# Substitutions in an antibody against a DNA polymerase beta domain

The surface this antibody covers has a helical face, a short strand and the loop between them, and it mixes hydrophobic side chains with acidic ones. It belongs to a DNA polymerase beta domain protein region from Aminomonas paucivorans. All structures and binding outcomes here are computed predictions; none comes from an experiment.

Target sequence: MTGGALDGVASEGVIRGILEEVLKGSPVRVWLFGSRARGDARPLSDWDLFLQMPEGGAVPPDLLARLAEALEASVVPCFVDLVDGARASEGLREKVRKEGLLWRDW

Starting antibody Fv: VH: EVQLVESGGGLVQPGGSLRLSCAASGFTISFYEMHWVRQAPGKGLEWVGWINARDGDTNYADSVKGRFTISADTSKNTAYLQMNSLRAEDTAVYYCARLAFRVRVRGISLRYFDYWGQGTLVTVSS VL: DIQMTQSPSSLSASVGDRVTITCRASQDISTYLAWYQQKPGKAPKLLIYSADYLKSGVPSRFSGSGSGTDFTLTISSLQPEDFATYYCQQSYSEPYTFGQGTKVEIK

Numbering runs sequentially along each chain, without an antibody numbering scheme. At the start, heavy-chain CDR-H3 pairs with the target strand at V80 and L82 and reaches across to the helix at E72. Light-chain CDR-L2 meets that helix around A65 and E69. Each round is compared with the baseline, the best design so far.

## Round 1: heavy-chain N52D/F101N

N52, in CDR-H2, has no steady target contact. F101, in CDR-H3, packs against target F79 and hydrogen-bonds through its backbone to target E72.

The variant ranks far better, and both substitutions enter the baseline. N101 keeps the backbone bond but loses the packing, while D52 stays clear of the target. The contacts do not explain the gain, and neither substitution can be credited alone.

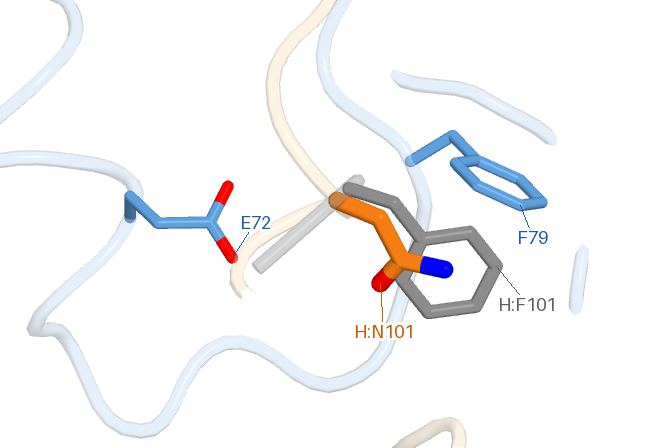
Heavy-chain F101N beside target E72 and F79, with the old side chain gray, the new one orange and the target blue. Throughout, dashed lines are the polar contacts of just the one model drawn; a bond that most other predictions lack is treated as absent in the text.

## Round 2: heavy-chain R102Y/L110F

Both lie in CDR-H3. The R102 side chain hydrogen-bonds to the target backbone at E72, S74 and V76 and rests against P77; its own backbone bonds to target E72 and V80. L110 packs against target A68.

This pair is far inferior by the score, with no reliable pose. Arginine can donate hydrogen bonds to several carbonyls at once and tyrosine cannot, a plausible cause, though F110 may contribute.

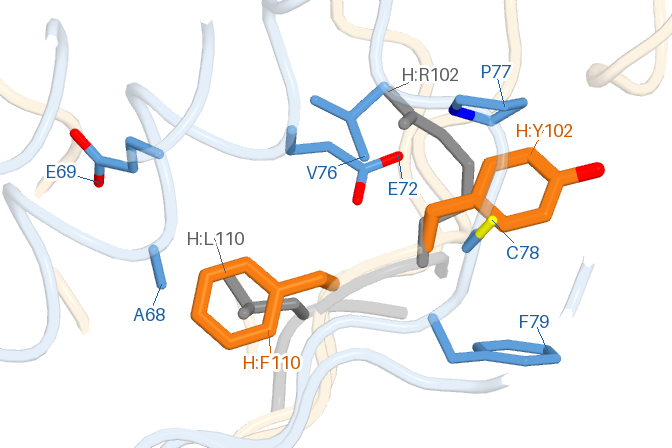
Heavy-chain R102Y/L110F near target A68, E72, V76 and P77.

## Round 3: heavy-chain A100P/R106L

In CDR-H3, A100 lies against target E72, and R106 grazes target R87.

The design ranks far worse. P100 still meets E72, L106 brushes target L82 and R87, and heavy-chain Y32 gains a hydrogen bond to the E72 backbone. These contacts leave the drop unexplained; proline may constrain the loop unfavorably.

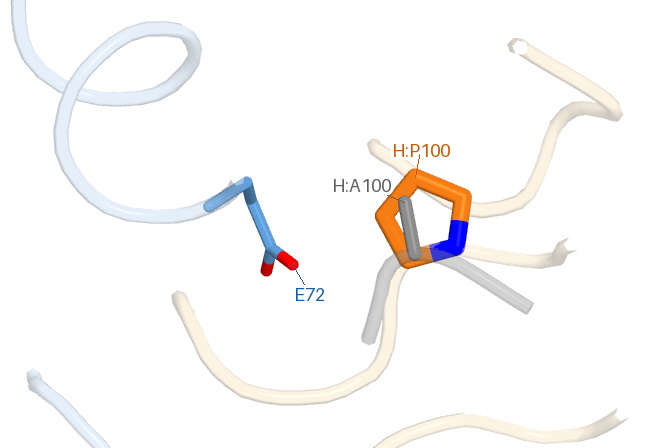
Heavy-chain A100P next to target E72.

## Round 4: heavy-chain R102F

This substitution alone replaces the arginine that bonds to the target backbone at E72, S74 and V76.

It ranks far worse, and the antibody cannot be placed with confidence. Changing this one position is thus enough, probably because a phenyl ring offers no hydrogen-bond donors.

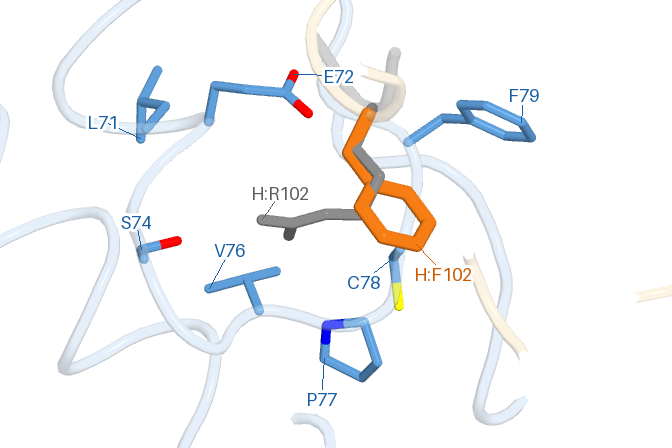
Heavy-chain R102F among target E72, S74, V76 and P77.

## Round 5: heavy-chain N101S/R102E

N101 contacts target E72 through its backbone, and R102 engages the target's main chain from E72 to V76.

By the score, the variant is far inferior, and its pose is uncertain. Glutamate cannot donate to carbonyls and may also be repelled by E72. The effect of S101 cannot be separated.

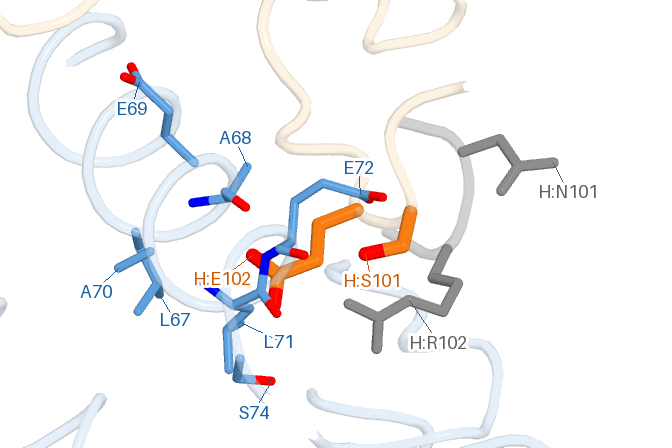
Heavy-chain N101S/R102E, laid onto the earlier design's pose, near target A68, E69, E72 and S74.

## Round 6: heavy-chain V103I/R104K

V103, in CDR-H3, nestles among target A68, L71, E72 and L82. R104 forms salt bridges with target D46 and D81, leans on F79 and pairs its backbone with V80 and L82.

These conservative substitutions rank worse. I103 adds contact with target V80, while K104 keeps the D46 bridge and backbone pairing but merely packs against D81. Isoleucine may crowd the site, although either substitution could be responsible.

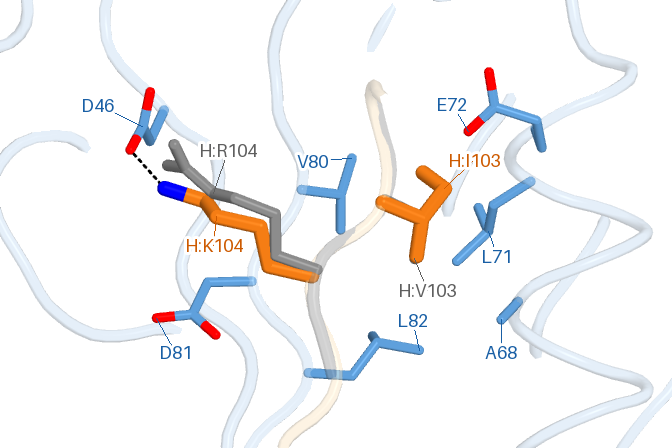
Heavy-chain V103I/R104K with target D46, L71, V80, D81 and L82.

## Round 7: heavy-chain R102Y/Y112R

R102 holds the target backbone at E72, S74 and V76, whereas Y112, also in CDR-H3, only skims target E69.

The result ranks far worse. Y102 packs against target E72 and P77 and keeps the V80 pairing, but the side-chain hydrogen bonds vanish. R112 still only skims E69. Heavy-chain R106 gains contacts with target L82 and V83, while heavy-chain I108 and L110 leave the helix. Packing apparently cannot replace the arginine's bonds.

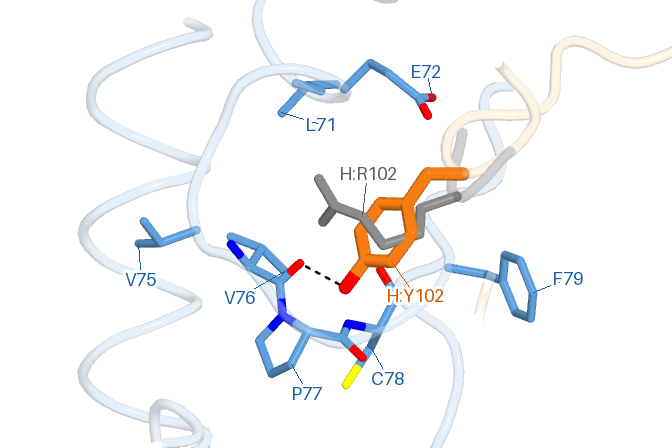
Heavy-chain R102Y near target E72, V76, P77 and F79.

## Round 8: light-chain Y53E

Y53, in CDR-L2, covers target P61 and A65.

Glutamate here is inferior by the score. E53 keeps the A65 contact, loses P61 and sits close to target D62. Reduced packing and like-charge repulsion are the likely costs.

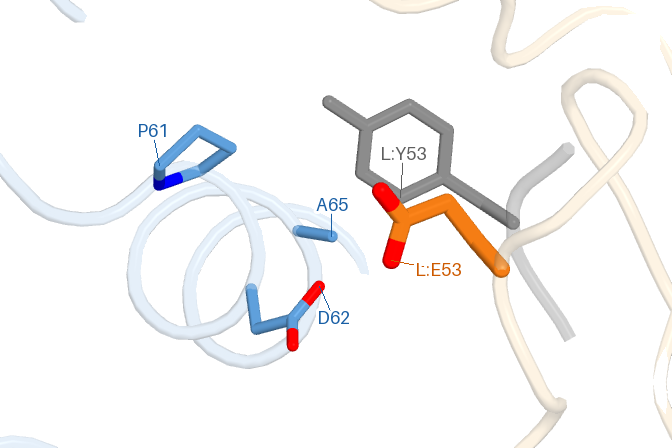
Light-chain Y53E facing target P61, D62 and A65.

## Round 9: heavy-chain Y32H/R102Y

Y32, in CDR-H1, lightly touches target E72 and S74, both of which receive hydrogen bonds from R102.

The pair ranks far worse and yields no dependable pose. Loss of the arginine probably suffices to explain this, leaving the effect of H32 unknown.

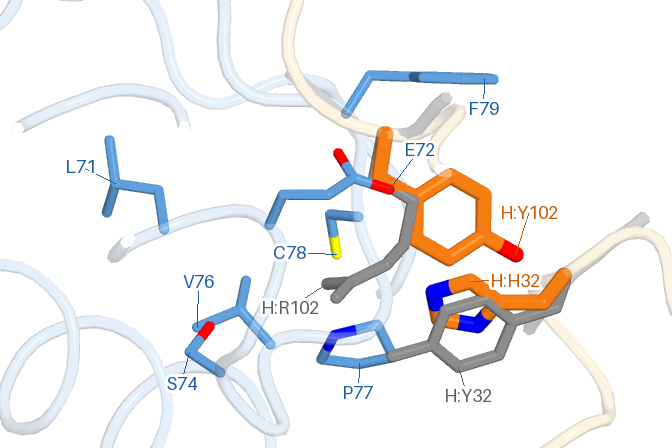
Heavy-chain Y32H/R102Y around target E72, S74, V76 and P77.

## Round 10: light-chain Y96W

Y96, in CDR-L3, makes no lasting contact with the target.

The ranking is essentially unchanged, so the baseline stays. W96 makes no steady contact either, and its larger ring presumably has nothing on the target to pack against.

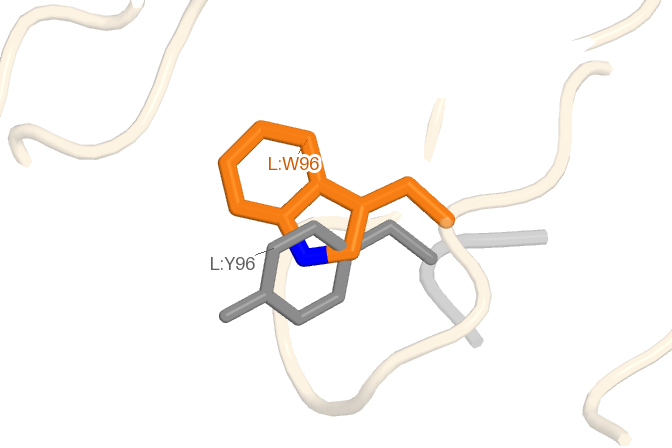
Light-chain Y96W, with no target residue close enough to draw.

## Round 11: heavy-chain F31G/Y32F

In CDR-H1, F31 rests on target P77, and Y32 brushes target E72 and S74.

The variant ranks about level with the baseline and is not kept. G31 hardly reaches P77, but F32 now packs there, so one ring may stand in for the other.

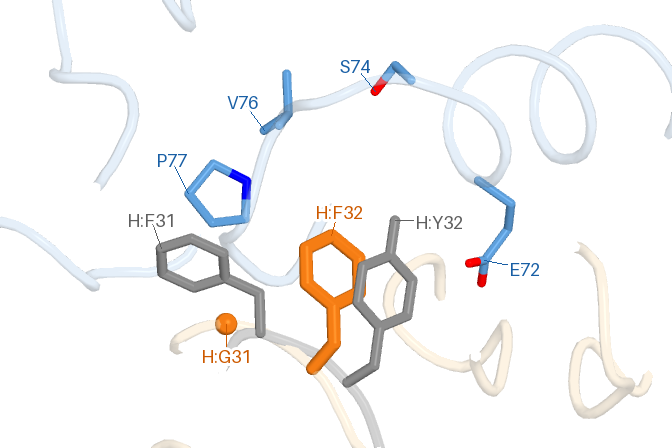
Heavy-chain F31G/Y32F beside target E72, S74, V76 and P77.

## Round 12: light-chain D52S

D52, in CDR-L2, has no persistent target contact.

Serine is superior by the score and joins the baseline. S52 has no steady contact either, so any reason is indirect. Removing a negative charge from a loop facing target D62 and E69 may ease longer-range repulsion.

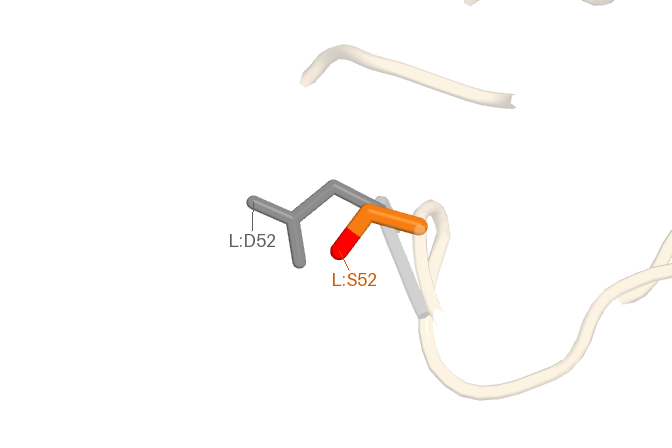
Light-chain D52S, with no target residue near enough to show.

## Round 13: heavy-chain R104F

R104 bridges to target D46 and D81, packs against F79 and pairs with the strand at V80 and L82.

The design ranks about the same and is not carried forward. F104 loses both salt bridges but keeps the packing and pairing. Heavy-chain R102 gains contact with target F79, and heavy-chain L110 with target E72. The bridges seem dispensable, which makes the lost D81 bridge a weak explanation for round 6.

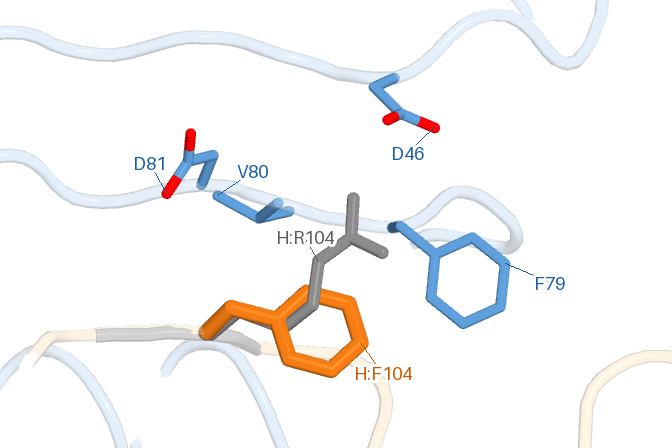
Heavy-chain R104F with target D46, F79, V80 and D81.

## Round 14: heavy-chain T28S and light-chain S56N

T28, in CDR-H1, has no stable target contact. S56, in CDR-L2, hydrogen-bonds to target E69 through both backbone and side chain.

The score hardly moves, and the baseline stands. S28 touches target G3, N56 keeps only the backbone bond, and heavy-chain D114 comes near the like-charged target E72. The changes may be minor or may offset each other.

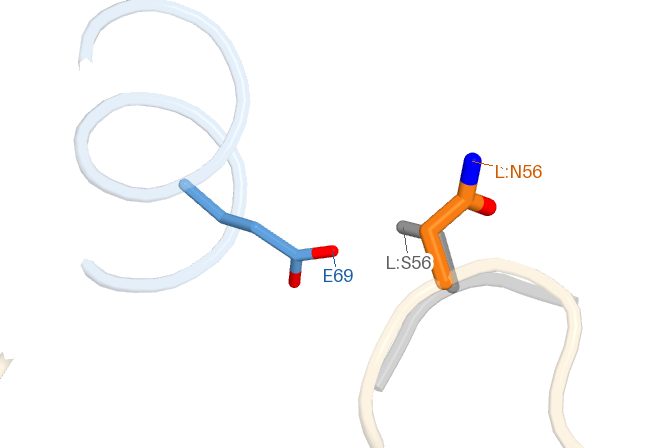
Light-chain S56N next to target E69.

## Round 15: light-chain S56T

Here S56, with its backbone and hydroxyl bonds to target E69, is replaced alone.

Threonine ranks on a par with serine, which is retained. T56 preserves both bonds, as expected of another small hydroxyl residue, and heavy-chain D114 again approaches target E72.

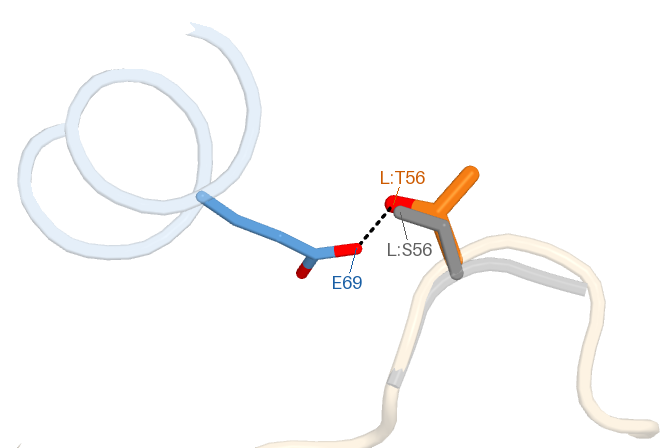
Light-chain S56T beside target E69.

## Round 16: heavy-chain R102M and light-chain Y49E

In this baseline, R102 adds a salt bridge with target E72 to its hydrogen bonds. Y49, a framework residue, bonds to the target's A65 backbone and to E69, against which it also packs.

The combination is far inferior by the score, with no trustworthy pose. Methionine has length but lacks arginine's donors and charge, and E49 would face the acidic E69. Both could contribute.

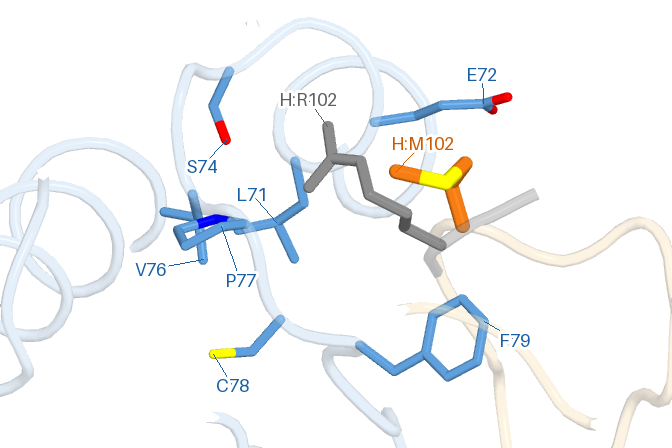
Heavy-chain R102M among target E72, S74, V76 and P77.

## Round 17: heavy-chain R102F

Phenylalanine now replaces R102 in the baseline carrying light-chain S52, where the arginine bridges to target E72 and bonds to the backbone of E72, S74 and V76.

It ranks far worse. F102 packs against target P77, C78 and F79 and keeps its main-chain bonds to E72 and V80, but the side chain's polar contacts are gone. Hydrophobic contact again seems a poor substitute.

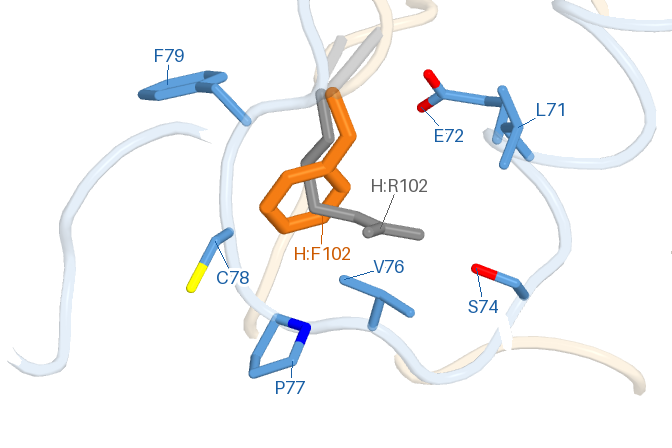
Heavy-chain R102F near target E72, P77, C78 and F79.

## The final design and what the target wants

The best design carries heavy-chain N52D/F101N and light-chain D52S. It ranks far better than the start, and its interface is predicted with confidence.

Final sequence: VH: EVQLVESGGGLVQPGGSLRLSCAASGFTISFYEMHWVRQAPGKGLEWVGWIDARDGDTNYADSVKGRFTISADTSKNTAYLQMNSLRAEDTAVYYCARLANRVRVRGISLRYFDYWGQGTLVTVSS VL: DIQMTQSPSSLSASVGDRVTITCRASQDISTYLAWYQQKPGKAPKLLIYSASYLKSGVPSRFSGSGSGTDFTLTISSLQPEDFATYYCQQSYSEPYTFGQGTKVEIK

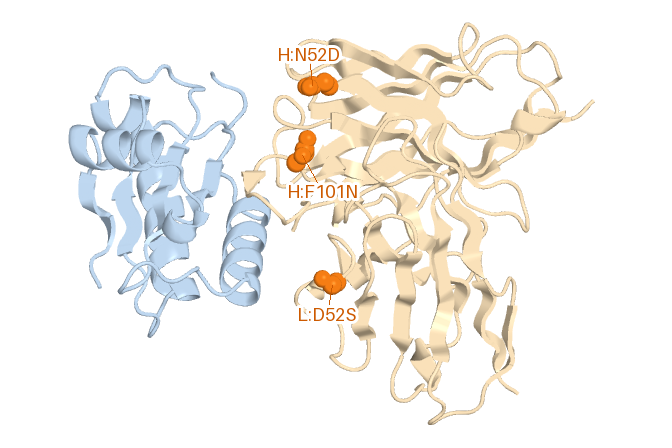
The final complex, with the target pale blue, the antibody pale orange and side chains that differ from the start as orange spheres.

Above all, the predictions favor arginine at heavy-chain 102, bonding to the target backbone at E72, S74 and V76. Every variant without it ranks far worse, whether the replacement is aromatic, aliphatic or acidic.

They also favor keeping CDR-H3 paired with target V80 and L82. Heavy-chain V103, V105, I108 and L110 supply aliphatic packing across target L64, A65, A68, L71 and L82, though none is tested alone. Heavy-chain 104 accepts arginine or phenylalanine, both packing against target F79, and an aromatic ring at heavy-chain 31 or 32 can cover target P77. The pairs A100P/R106L and V103I/R104K in the heavy chain are best avoided.

On the helix, the predictions favor tyrosine over glutamate at light-chain 53, against target P61 and A65. Light-chain Y49, K55 and S56 meet target E69 with hydrogen-bond donors and a positive charge, and position 56 also tolerates threonine. Acidic residues at light-chain 52 and 53 are disfavored, probably because this face of the target is already acidic.